Researcher: The target is an Activator of Hsp90 ATPase homologue 1/2-like C-terminal domain-containing protein from Acidobacteriota.

Target sequence: MRFDVTRSATLQIKIESDAAHIFEYLSDATKLSLWFPDQAVFEPQIGGRYHFRWKETAGLWSGVVTDFVRGSTLAFTWRPPDEPYETNVRFRLIPQSSETVVELTHSGFTSSGSLDKAIEAWRFYLQNLKSVMEEATDLRGRSNKRRSPAPVRPRRQRKAKA

Starting nanobody: QVQLVESGGGLVQAGDSLRLSCAASGRTSSVLQYAWFRQAPGKEREFVAAIRRVDGSTYYADSVRGRFTISKDNAKNTVNLRMNSLKSEDTAIYYCAAQDGIIVTDSVDPDDIDYWGQGTQVTVSS

Here is the predicted structure of the unmutated complex.
């Protein structure tokens, strides 16, 4: 085999907050748990390790911080429980006057199905980050919503009946 | 809310150029990406081009790359599509679109569009 072709996606969302404040929500274990995993351990530095847990799933998501520029860039490897390979997550914060564009790139997928599931999960969690920061509203566990899966390991989900 | 109004459609000959405009109004500061889609008779609406507001980067469907150029005039708050070397296959209703919630920059699914314009007809006769 000459080359391994991998797939990636980039998502953007705008949040009415400055980049330094948003970066705390990406890199502090207590702040992460407000919008993303149910429990987090996170060492905020290059080479730092992290573990995330979602209550509806077994095992830990884990990895190593590969890039860390406070208020600007955070990257880390990403391994869901029981997955055979790592992928890569990169956040880049782009200041826009009184607000910030949060750009997420998730790369290293070997199948489009896994990438599509990760995109679906990231859509929810990035919207939740915005909701928590702008409106103090956590969308995880709302009474009219099914719980959203963690990125890359979404549960098989059936559409809600009308 | 964001309102989008297209203009510039019409009847042209194969090989001609045409410029479409989309006037954006309302809460346009919330928009992350503008796009053009098109729908030919009997076909599903398909992606044509997109431009990100944050850095002006652009993406094109393979069928139009090299012939079409998307651009944004921030002063006038318009999104333009310059279409060169038109072919009969380009005949369609062209729709301006905007996304303000969250975007996926590598793929623009019509189901992910938050706001649509009413469309403008482009007809390319051979």
């Amino acid at each position: 085999m000459r080359f391994d072709v991998t797939r990636s996606a980039t998502l953007q969302i705008k949040i009415e907050s400055d980049a330094a404040h948003i970066f705390e929500y990406l890199s502090d274990a207590t702040k992460l748990s407000l919008w993303f995993p149910d429990q987090a351990v996170f060492e905020p530095q290059i080479g730092g390790r992290y573990h995330f847990r979602w209550k509806e799933t077994a095992g830990l998501w884990s990895g190593v911080v590969t890039d860390f520029v406070r208020g600007s860039t955070l990257a880390f490897t990403w391994r869901p429980p029981d997955e055979p390979y790592e992928t890569n997550v990169r956040f880049r914060l782009i200041p826009q006057s009184s607000e910030t564009v949060v750009e997420l790139t998730h790369s290293g997928f070997t199948s489009s199905g896994s990438l599509d599931k990760a995109i679906e999960a990231w859509r929810f969690y990035l919207q939740n980050l915005k909701s928590v920061m702008e409106e103090a509203t956590d969308l995880r566990g709302r009474s009219n919503k099914r719980r959203s899966p963690a990125p890359v390991r979404p549960r098989r989900q059936r559409k809600a009946k009308a | 809310q964001v309102q989008l109004v297209e203009s510039g459609g019409g009847l042209v000959q194969a090989g001609d150029s045409l410029r479409l405009s989309c006037a954006a109004s309302g809460r346009t500061s919330s928009v992350l990406q503008y796009a053009w889609f098109r729908q030919a008779p009997g076909k599903e609406r398909e992606f044509v081009a997109a431009i990100r507001r944050v850095d002006g980067s652009t993406y094109y469907a393979d069928s139009v790359r090299g012939r079409f150029t998307i651009s944004k005039d921030n002063a006038k708050n318009t999104v333009n599509l310059r279409m060169n070397s038109l072919k009969s296959e380009d005949t369609a209703i062209y729709y301006c679109a905007a996304q303000d919630g969250i975007i996926v920059t590598d793929s623009v699914d019509p189901d992910d569009i938050d706001y649509w314009g009413q469309g403008t007809q482009v007809t390319v006769s051979s």

Where does the nanobody sit?

Modeller: Mainly along a target strand running from Thr10 to Lys14, and against a neighbouring helix. Numbering is sequential along each chain, with no antibody scheme. The structures are modelled, so every effect on binding is a prediction rather than a measurement.

In the binder's CDR3, Ile103 and Thr105 hydrogen-bond to the strand's backbone, Ile102 lies between strand and helix, and Asp112 forms a salt bridge with target Arg123. Leu32 in CDR1 covers target Ile13 and Lys14, and Val54 in CDR2 rests on target Ile94 and Val101.

Researcher: What do R52S and D100E do to this starting design?

Modeller: They are predicted to stabilize the complex, and become the baseline. In CDR2, Ser52 gives up the salt bridge that Arg52 makes with target Glu103, while CDR3 position 100 has no lasting contact as either acid. Elsewhere, binder Asp55 pairs with target Arg92 and binder Leu32 reaches target Gln12. These rearrangements may outweigh the lost bridge, but neither mutation can be credited alone.

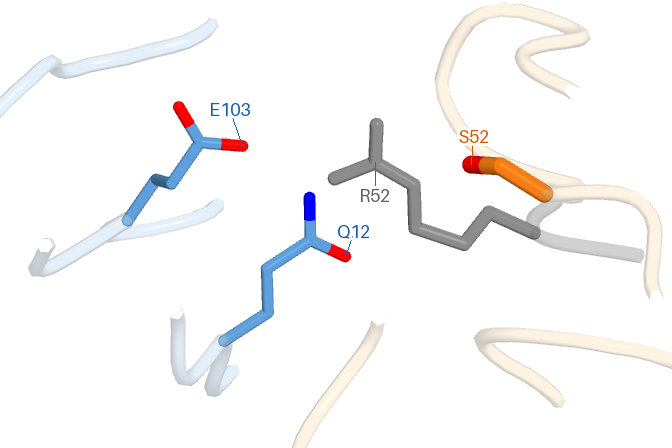
R52S near target Gln12 and Glu103, with the old side chain gray, the new one orange and target residues blue. Each close-up shows one of several predicted models, with close polar atoms joined by dashes; the description keeps to bonds found in a majority of the models.

Researcher: And G101L with I113V, both in CDR3?

Modeller: This pair is predicted to stabilize the complex and is carried forward. Gly101 only grazes the target strand, whereas Leu101 nestles against target Ile13, Arg123, Leu126 and Gln127. A leucine can bury both hydrophobic residues and the carbon stems of long polar ones, which plausibly explains the gain. Val113 merely brushes Arg147 in the target's basic C-terminal tail. The nanobody also takes a different pose, so other contacts change.

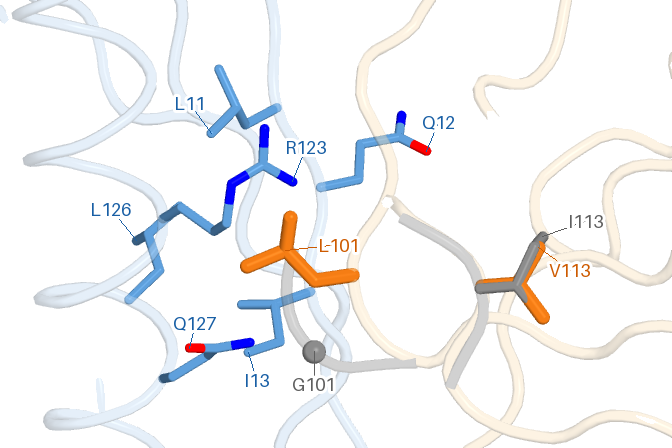
G101L and I113V, with the old binder laid onto the new pose, beside target Ile13, Arg123, Leu126 and Gln127.

Researcher: How about I102H and T105Y in the same loop?

Modeller: The prediction is a strongly destabilized complex, so the baseline stays. His102 keeps the backbone hydrogen bond to target Gln12 and trades isoleucine's nonpolar contact there for a hydrogen bond. Tyr105 leans on target Ile119, replacing threonine's bond to the backbone of target Lys159. Meanwhile binder Leu101 loses target Ile13, and binder Val54 loses its bond to target Gln96. The new rings may unsettle the fit around them.

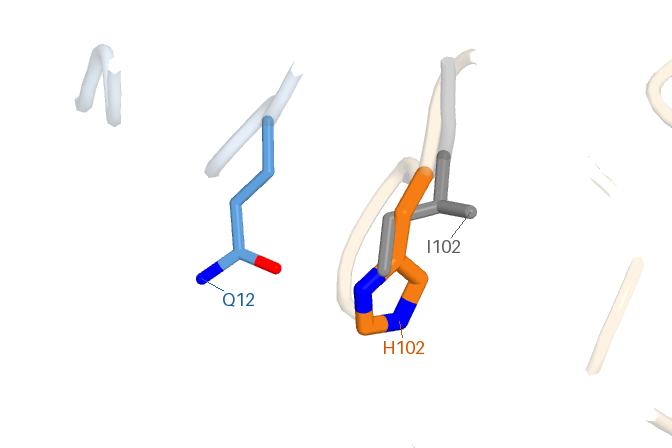
I102H beside target Gln12.

Researcher: What happens with L101P and D114S?

Modeller: They are predicted to destabilize the complex severely, and the nanobody can no longer be placed reliably. The mutations remove leucine's reach between strand and helix and the salt bridge from binder Asp114 to target Arg147. Proline also restricts the backbone and has no amide hydrogen, a likely problem beside paired strands. With the pose uncertain, the new contacts cannot be read.

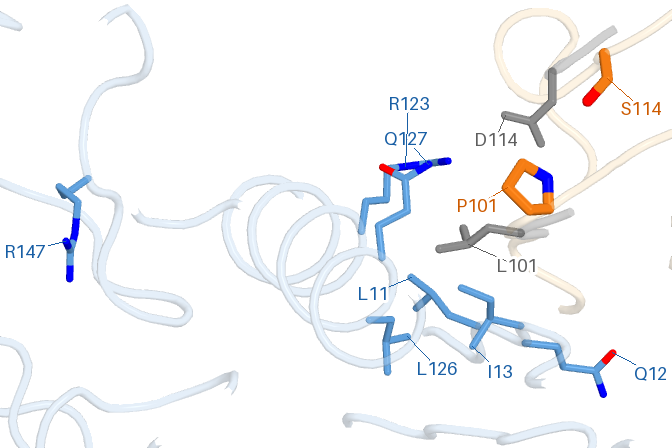
L101P and D114S, with target Ile13, Arg123, Leu126, Gln127 and Arg147.

Researcher: Suppose glycine returns, as L101G with D111E?

Modeller: That design is predicted to destabilize the complex and is set aside. Gly101 again just skims the target strand, leaving the helix contacts unmade. Binder Glu111 only brushes the target's tail, where Asp111 has a hydrogen bond with Arg155. The pose shifts, and binder Ile102 loses its backbone pairing with target Gln12. Since Val113 is still present, this points toward leucine as the source of the earlier gain, though D111E clouds the comparison.

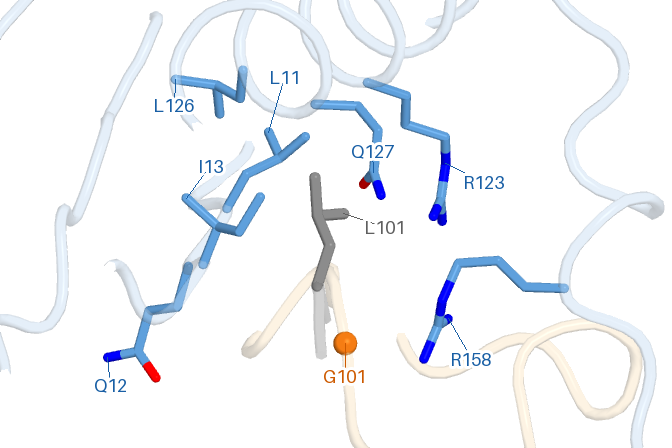
L101G among target Ile13, Arg123, Leu126 and Gln127.

Researcher: What about S30Y with L101V?

Modeller: A large destabilization of the complex is predicted, and both are dropped. In CDR1, Tyr30 lies against target Lys130, which serine hardly reaches. Val101 keeps target Ile13, Arg123 and Gln127 and adds Leu11, but misses Leu126. Binder Asp112 and Asp114 even gain interactions with target Arg123. Valine may be too short, or tyrosine too bulky, but the contacts do not explain so large a loss.

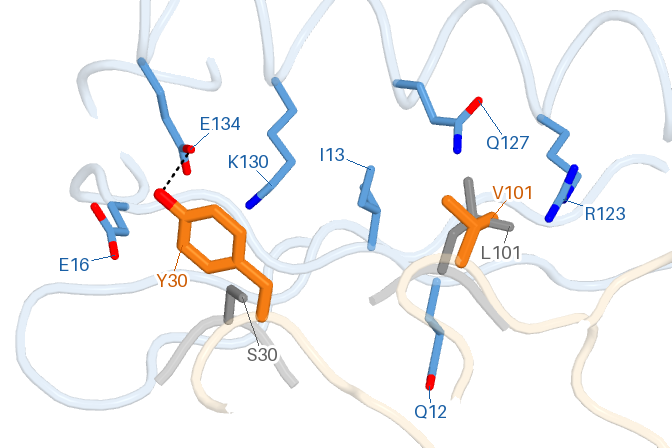
L101V and S30Y near target Ile13, Arg123, Gln127 and Lys130.

Researcher: And two tyrosines in CDR3, L101Y and I103Y?

Modeller: Together they are predicted to destabilize the complex greatly, leaving the baseline unchanged. Tyr101 contacts target Leu11 and Arg123 but gives up Ile13, Leu126 and Gln127. Tyr103 keeps isoleucine's contact with target Leu11 and exchanges Arg158 for Ala9 and Ile119. The pose moves, and binder Asp112 loses its salt bridge to target Arg158. Flat, rigid rings may fit here less well than branched aliphatic chains.

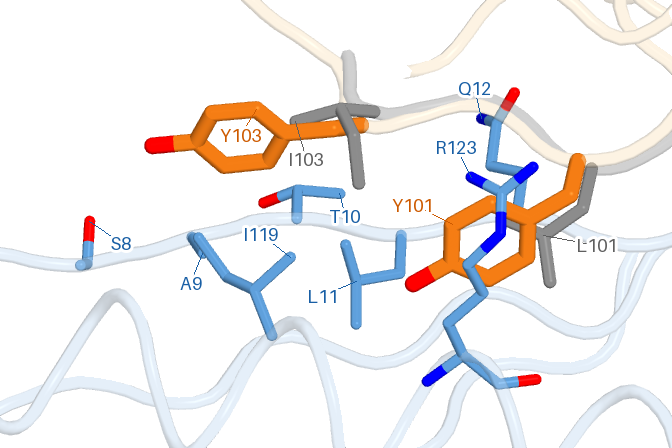
L101Y and I103Y with target Ala9, Leu11, Ile119 and Arg123.

Researcher: How does L32M with L101W fare?

Modeller: It is predicted to destabilize the complex sharply and is not kept. Binder Met32 covers the same target residues as leucine: Gln12, Ile13, Lys14 and Val101. Trp101 touches target Leu11, Ile13 and Arg123 but lets go of Leu126 and Gln127, and binder Ser29 loses its backbone hydrogen bond with target Lys14. Tryptophan is the likelier cause, although methionine's flexibility could contribute.

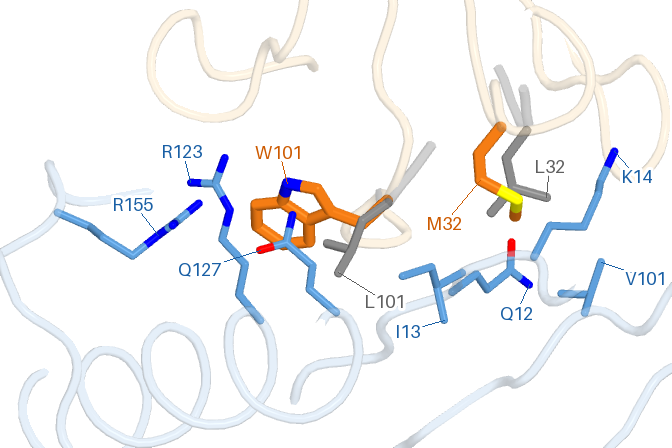
L101W and L32M beside target Gln12, Ile13, Lys14, Val101, Arg123 and Gln127.

Researcher: What does Y59W do by itself?

Modeller: This CDR2 mutation is predicted to destabilize the complex, so tyrosine stays. Tyr59 grazes Lys161 near the target's C-terminus, and tryptophan finds no consistent partner. Binder Ile103 and Asp112 also lose target Arg158. The larger ring adds no interface, and any harm seems indirect.

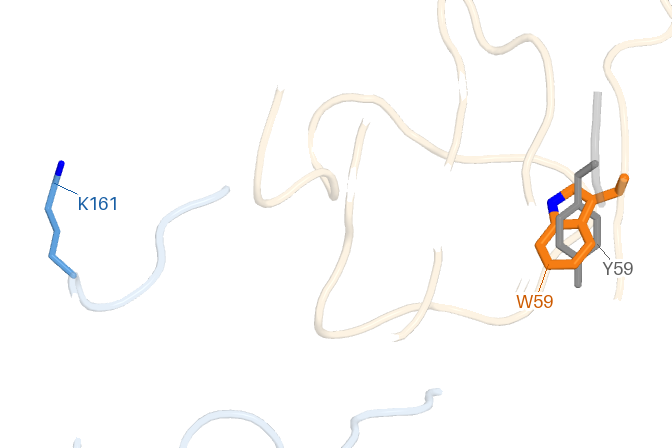
Y59W near target Lys161.

Researcher: And S29N with V113T?

Modeller: The complex is predicted to be much less stable, and neither is retained. In CDR1, Asn29 preserves the backbone bond with target Lys14 but loses serine's hydrogen bond to target Glu16. Serine's short hydroxyl may suit that spacing better than an amide. Binder Thr113 loses valine's faint contact with target Arg147, and the Arg158 contacts disappear again. These modest changes only partly account for the result.

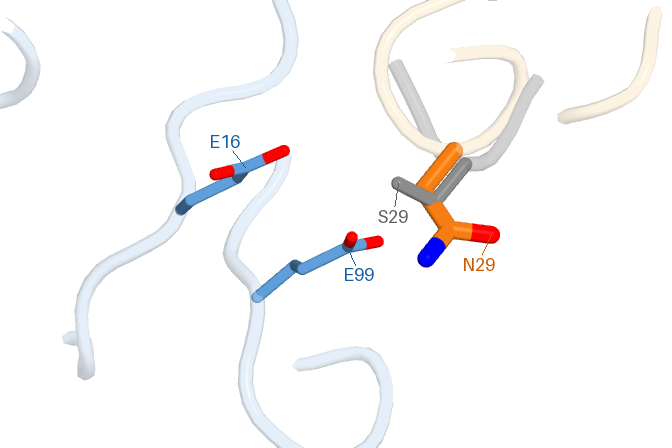
S29N with target Glu16 and Glu99.

Researcher: What follows from L32A and V113D?

Modeller: They are predicted to destabilize the complex heavily, with no dependable placement of the nanobody, and are discarded. Alanine is probably too small to cover the target patch of Gln12, Ile13, Lys14 and Val101 that Leu32 occupies. Asp113 adds charge to an already acidic CDR3 and could alter its shape. Either or both may be responsible.

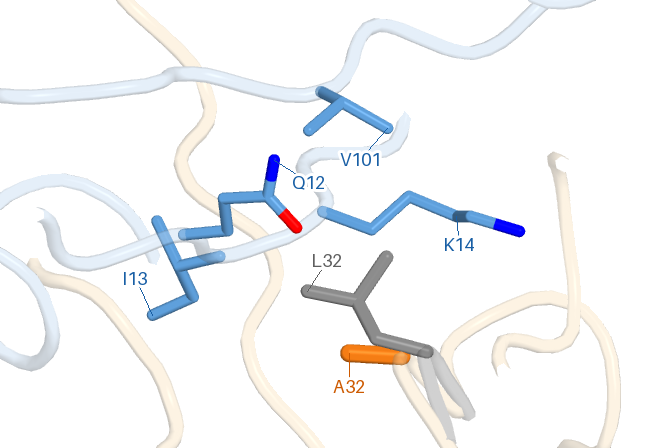
L32A, laid onto the earlier design's pose, beside target Gln12, Ile13, Lys14 and Val101.

Researcher: How about D109Y and Y115K in CDR3?

Modeller: Here the prediction is a major destabilization of the complex, so the baseline holds. Tyr109 cannot replace aspartate's salt bridge to target Arg158, and binder Ile103 and Asp112 lose that arginine too. Position 115 makes no lasting contact as tyrosine or lysine. Both mutations make the loop less negative, which may suit the target's basic tail poorly.

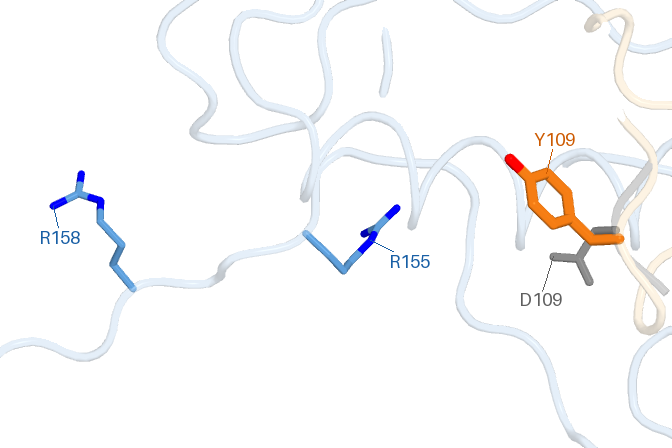
D109Y near target Arg155 and Arg158.

Researcher: What about I102V alone?

Modeller: It is predicted to stabilize the complex and joins the baseline. Binder Val102 keeps the backbone hydrogen bond with target Gln12 while shedding isoleucine's side-chain contact. Valine favors an extended backbone, as isoleucine does, and its smaller size may ease the pairing, though the contacts show no direct gain. Binder Ile103 loses target Arg158 here too, so that loss alone is a poor explanation for the earlier setbacks.

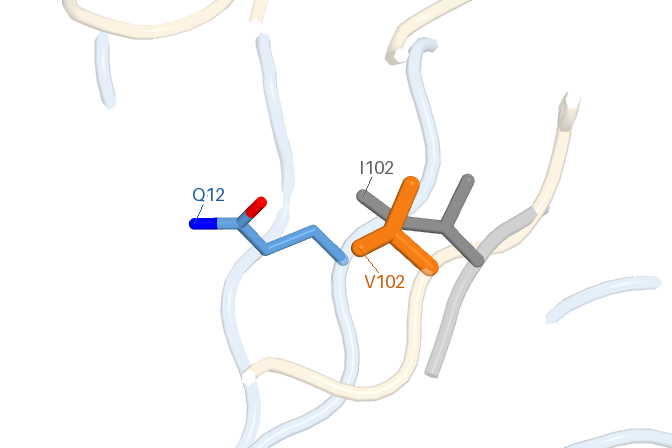
I102V beside target Gln12.

Researcher: And R53L with D106P?

Modeller: These are predicted to stabilize the complex, and both are adopted. CDR2 position 53 only skims target Gln96 as either residue, and CDR3 position 106 has no lasting contact before or after, so the contacts offer no explanation. Leucine does remove a positive charge that sits near target Lys14 in the starting design, and proline may stiffen the loop, but both ideas are conjecture.

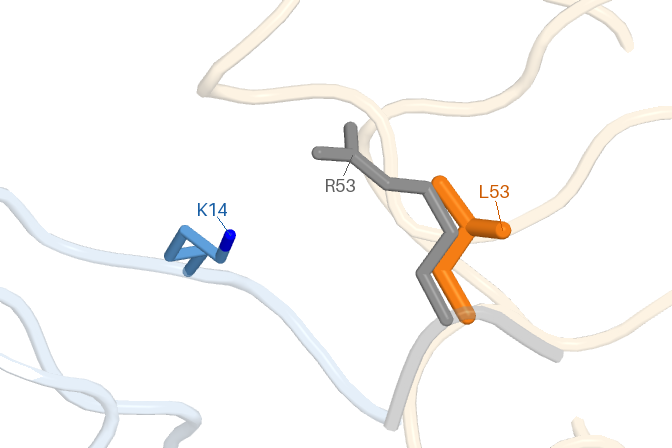
R53L near target Lys14.

Researcher: What do R27K and S30N do in CDR1?

Modeller: The predicted stability of the complex is essentially unchanged, so the baseline stays. Lys27 forms a salt bridge with target Glu16, whereas arginine just brushes target Glu135. Asn30 hydrogen-bonds to target Lys130, which serine only grazes, and the pose shifts. Such polar bonds may do little more than replace bonds to water.

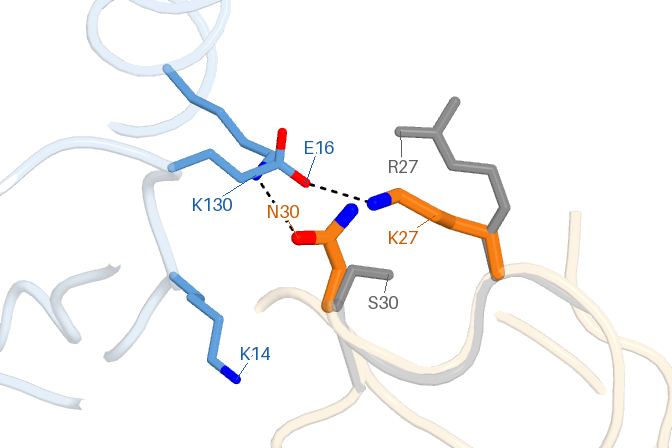
S30N and R27K, with the old binder laid onto the new pose, near target Lys14, Glu16 and Lys130.

Researcher: Which design comes out best overall?

Modeller: The one carrying R52S, R53L, D100E, G101L, I102V, D106P and I113V. It is predicted to form a far more stable complex than the starting design, with a confidently modelled interface.

Final sequence: QVQLVESGGGLVQAGDSLRLSCAASGRTSSVLQYAWFRQAPGKEREFVAAISLVDGSTYYADSVRGRFTISKDNAKNTVNLRMNSLKSEDTAIYYCAAQELVIVTPSVDPDDVDYWGQGTQVTVSS

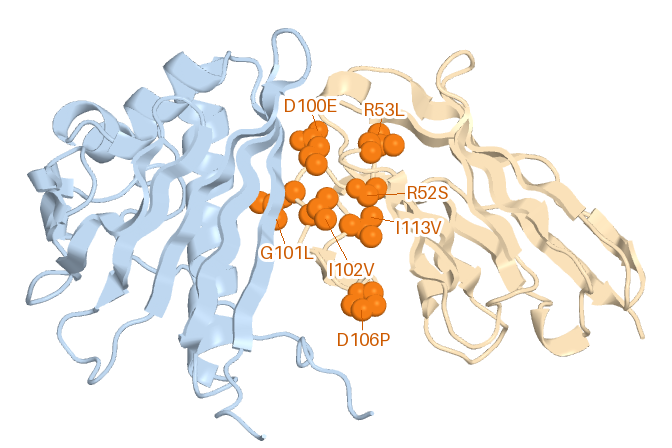
The final complex, with the target pale blue, the binder pale orange and side chains that differ from the start as orange spheres.

Researcher: So what does this target want from a binder?

Modeller: The predictions favor a CDR3 that pairs with the target strand, with binder Val102 bonded to the backbone of Gln12 and binder Val104 to that of Thr10. Valine at 102 is the only gain isolated by a single mutation.

Around that pairing, they favor aliphatic side chains. Binder Leu101 finishes against target Arg123 and Gln127, and binder Ile103 against target Leu11 and Ile119. Binder Leu32 covers target Gln12 to Lys14 and Val101, with binder Val54 sharing Gln12 and Val101. Binder Ser29 holds target Lys14 through a backbone bond, and binder Asp112 supplies the acid for target Arg123.

They disfavor designs with glycine, proline, valine or large aromatics at binder position 101, new rings at 102, 103 or 105, or alanine at 32, though each comes with a second mutation. Tryptophan at 59 is disfavored by itself. Extra polar bonds from CDR1 bring no clear predicted benefit, and contacts with the target's tail come and go too readily to build on.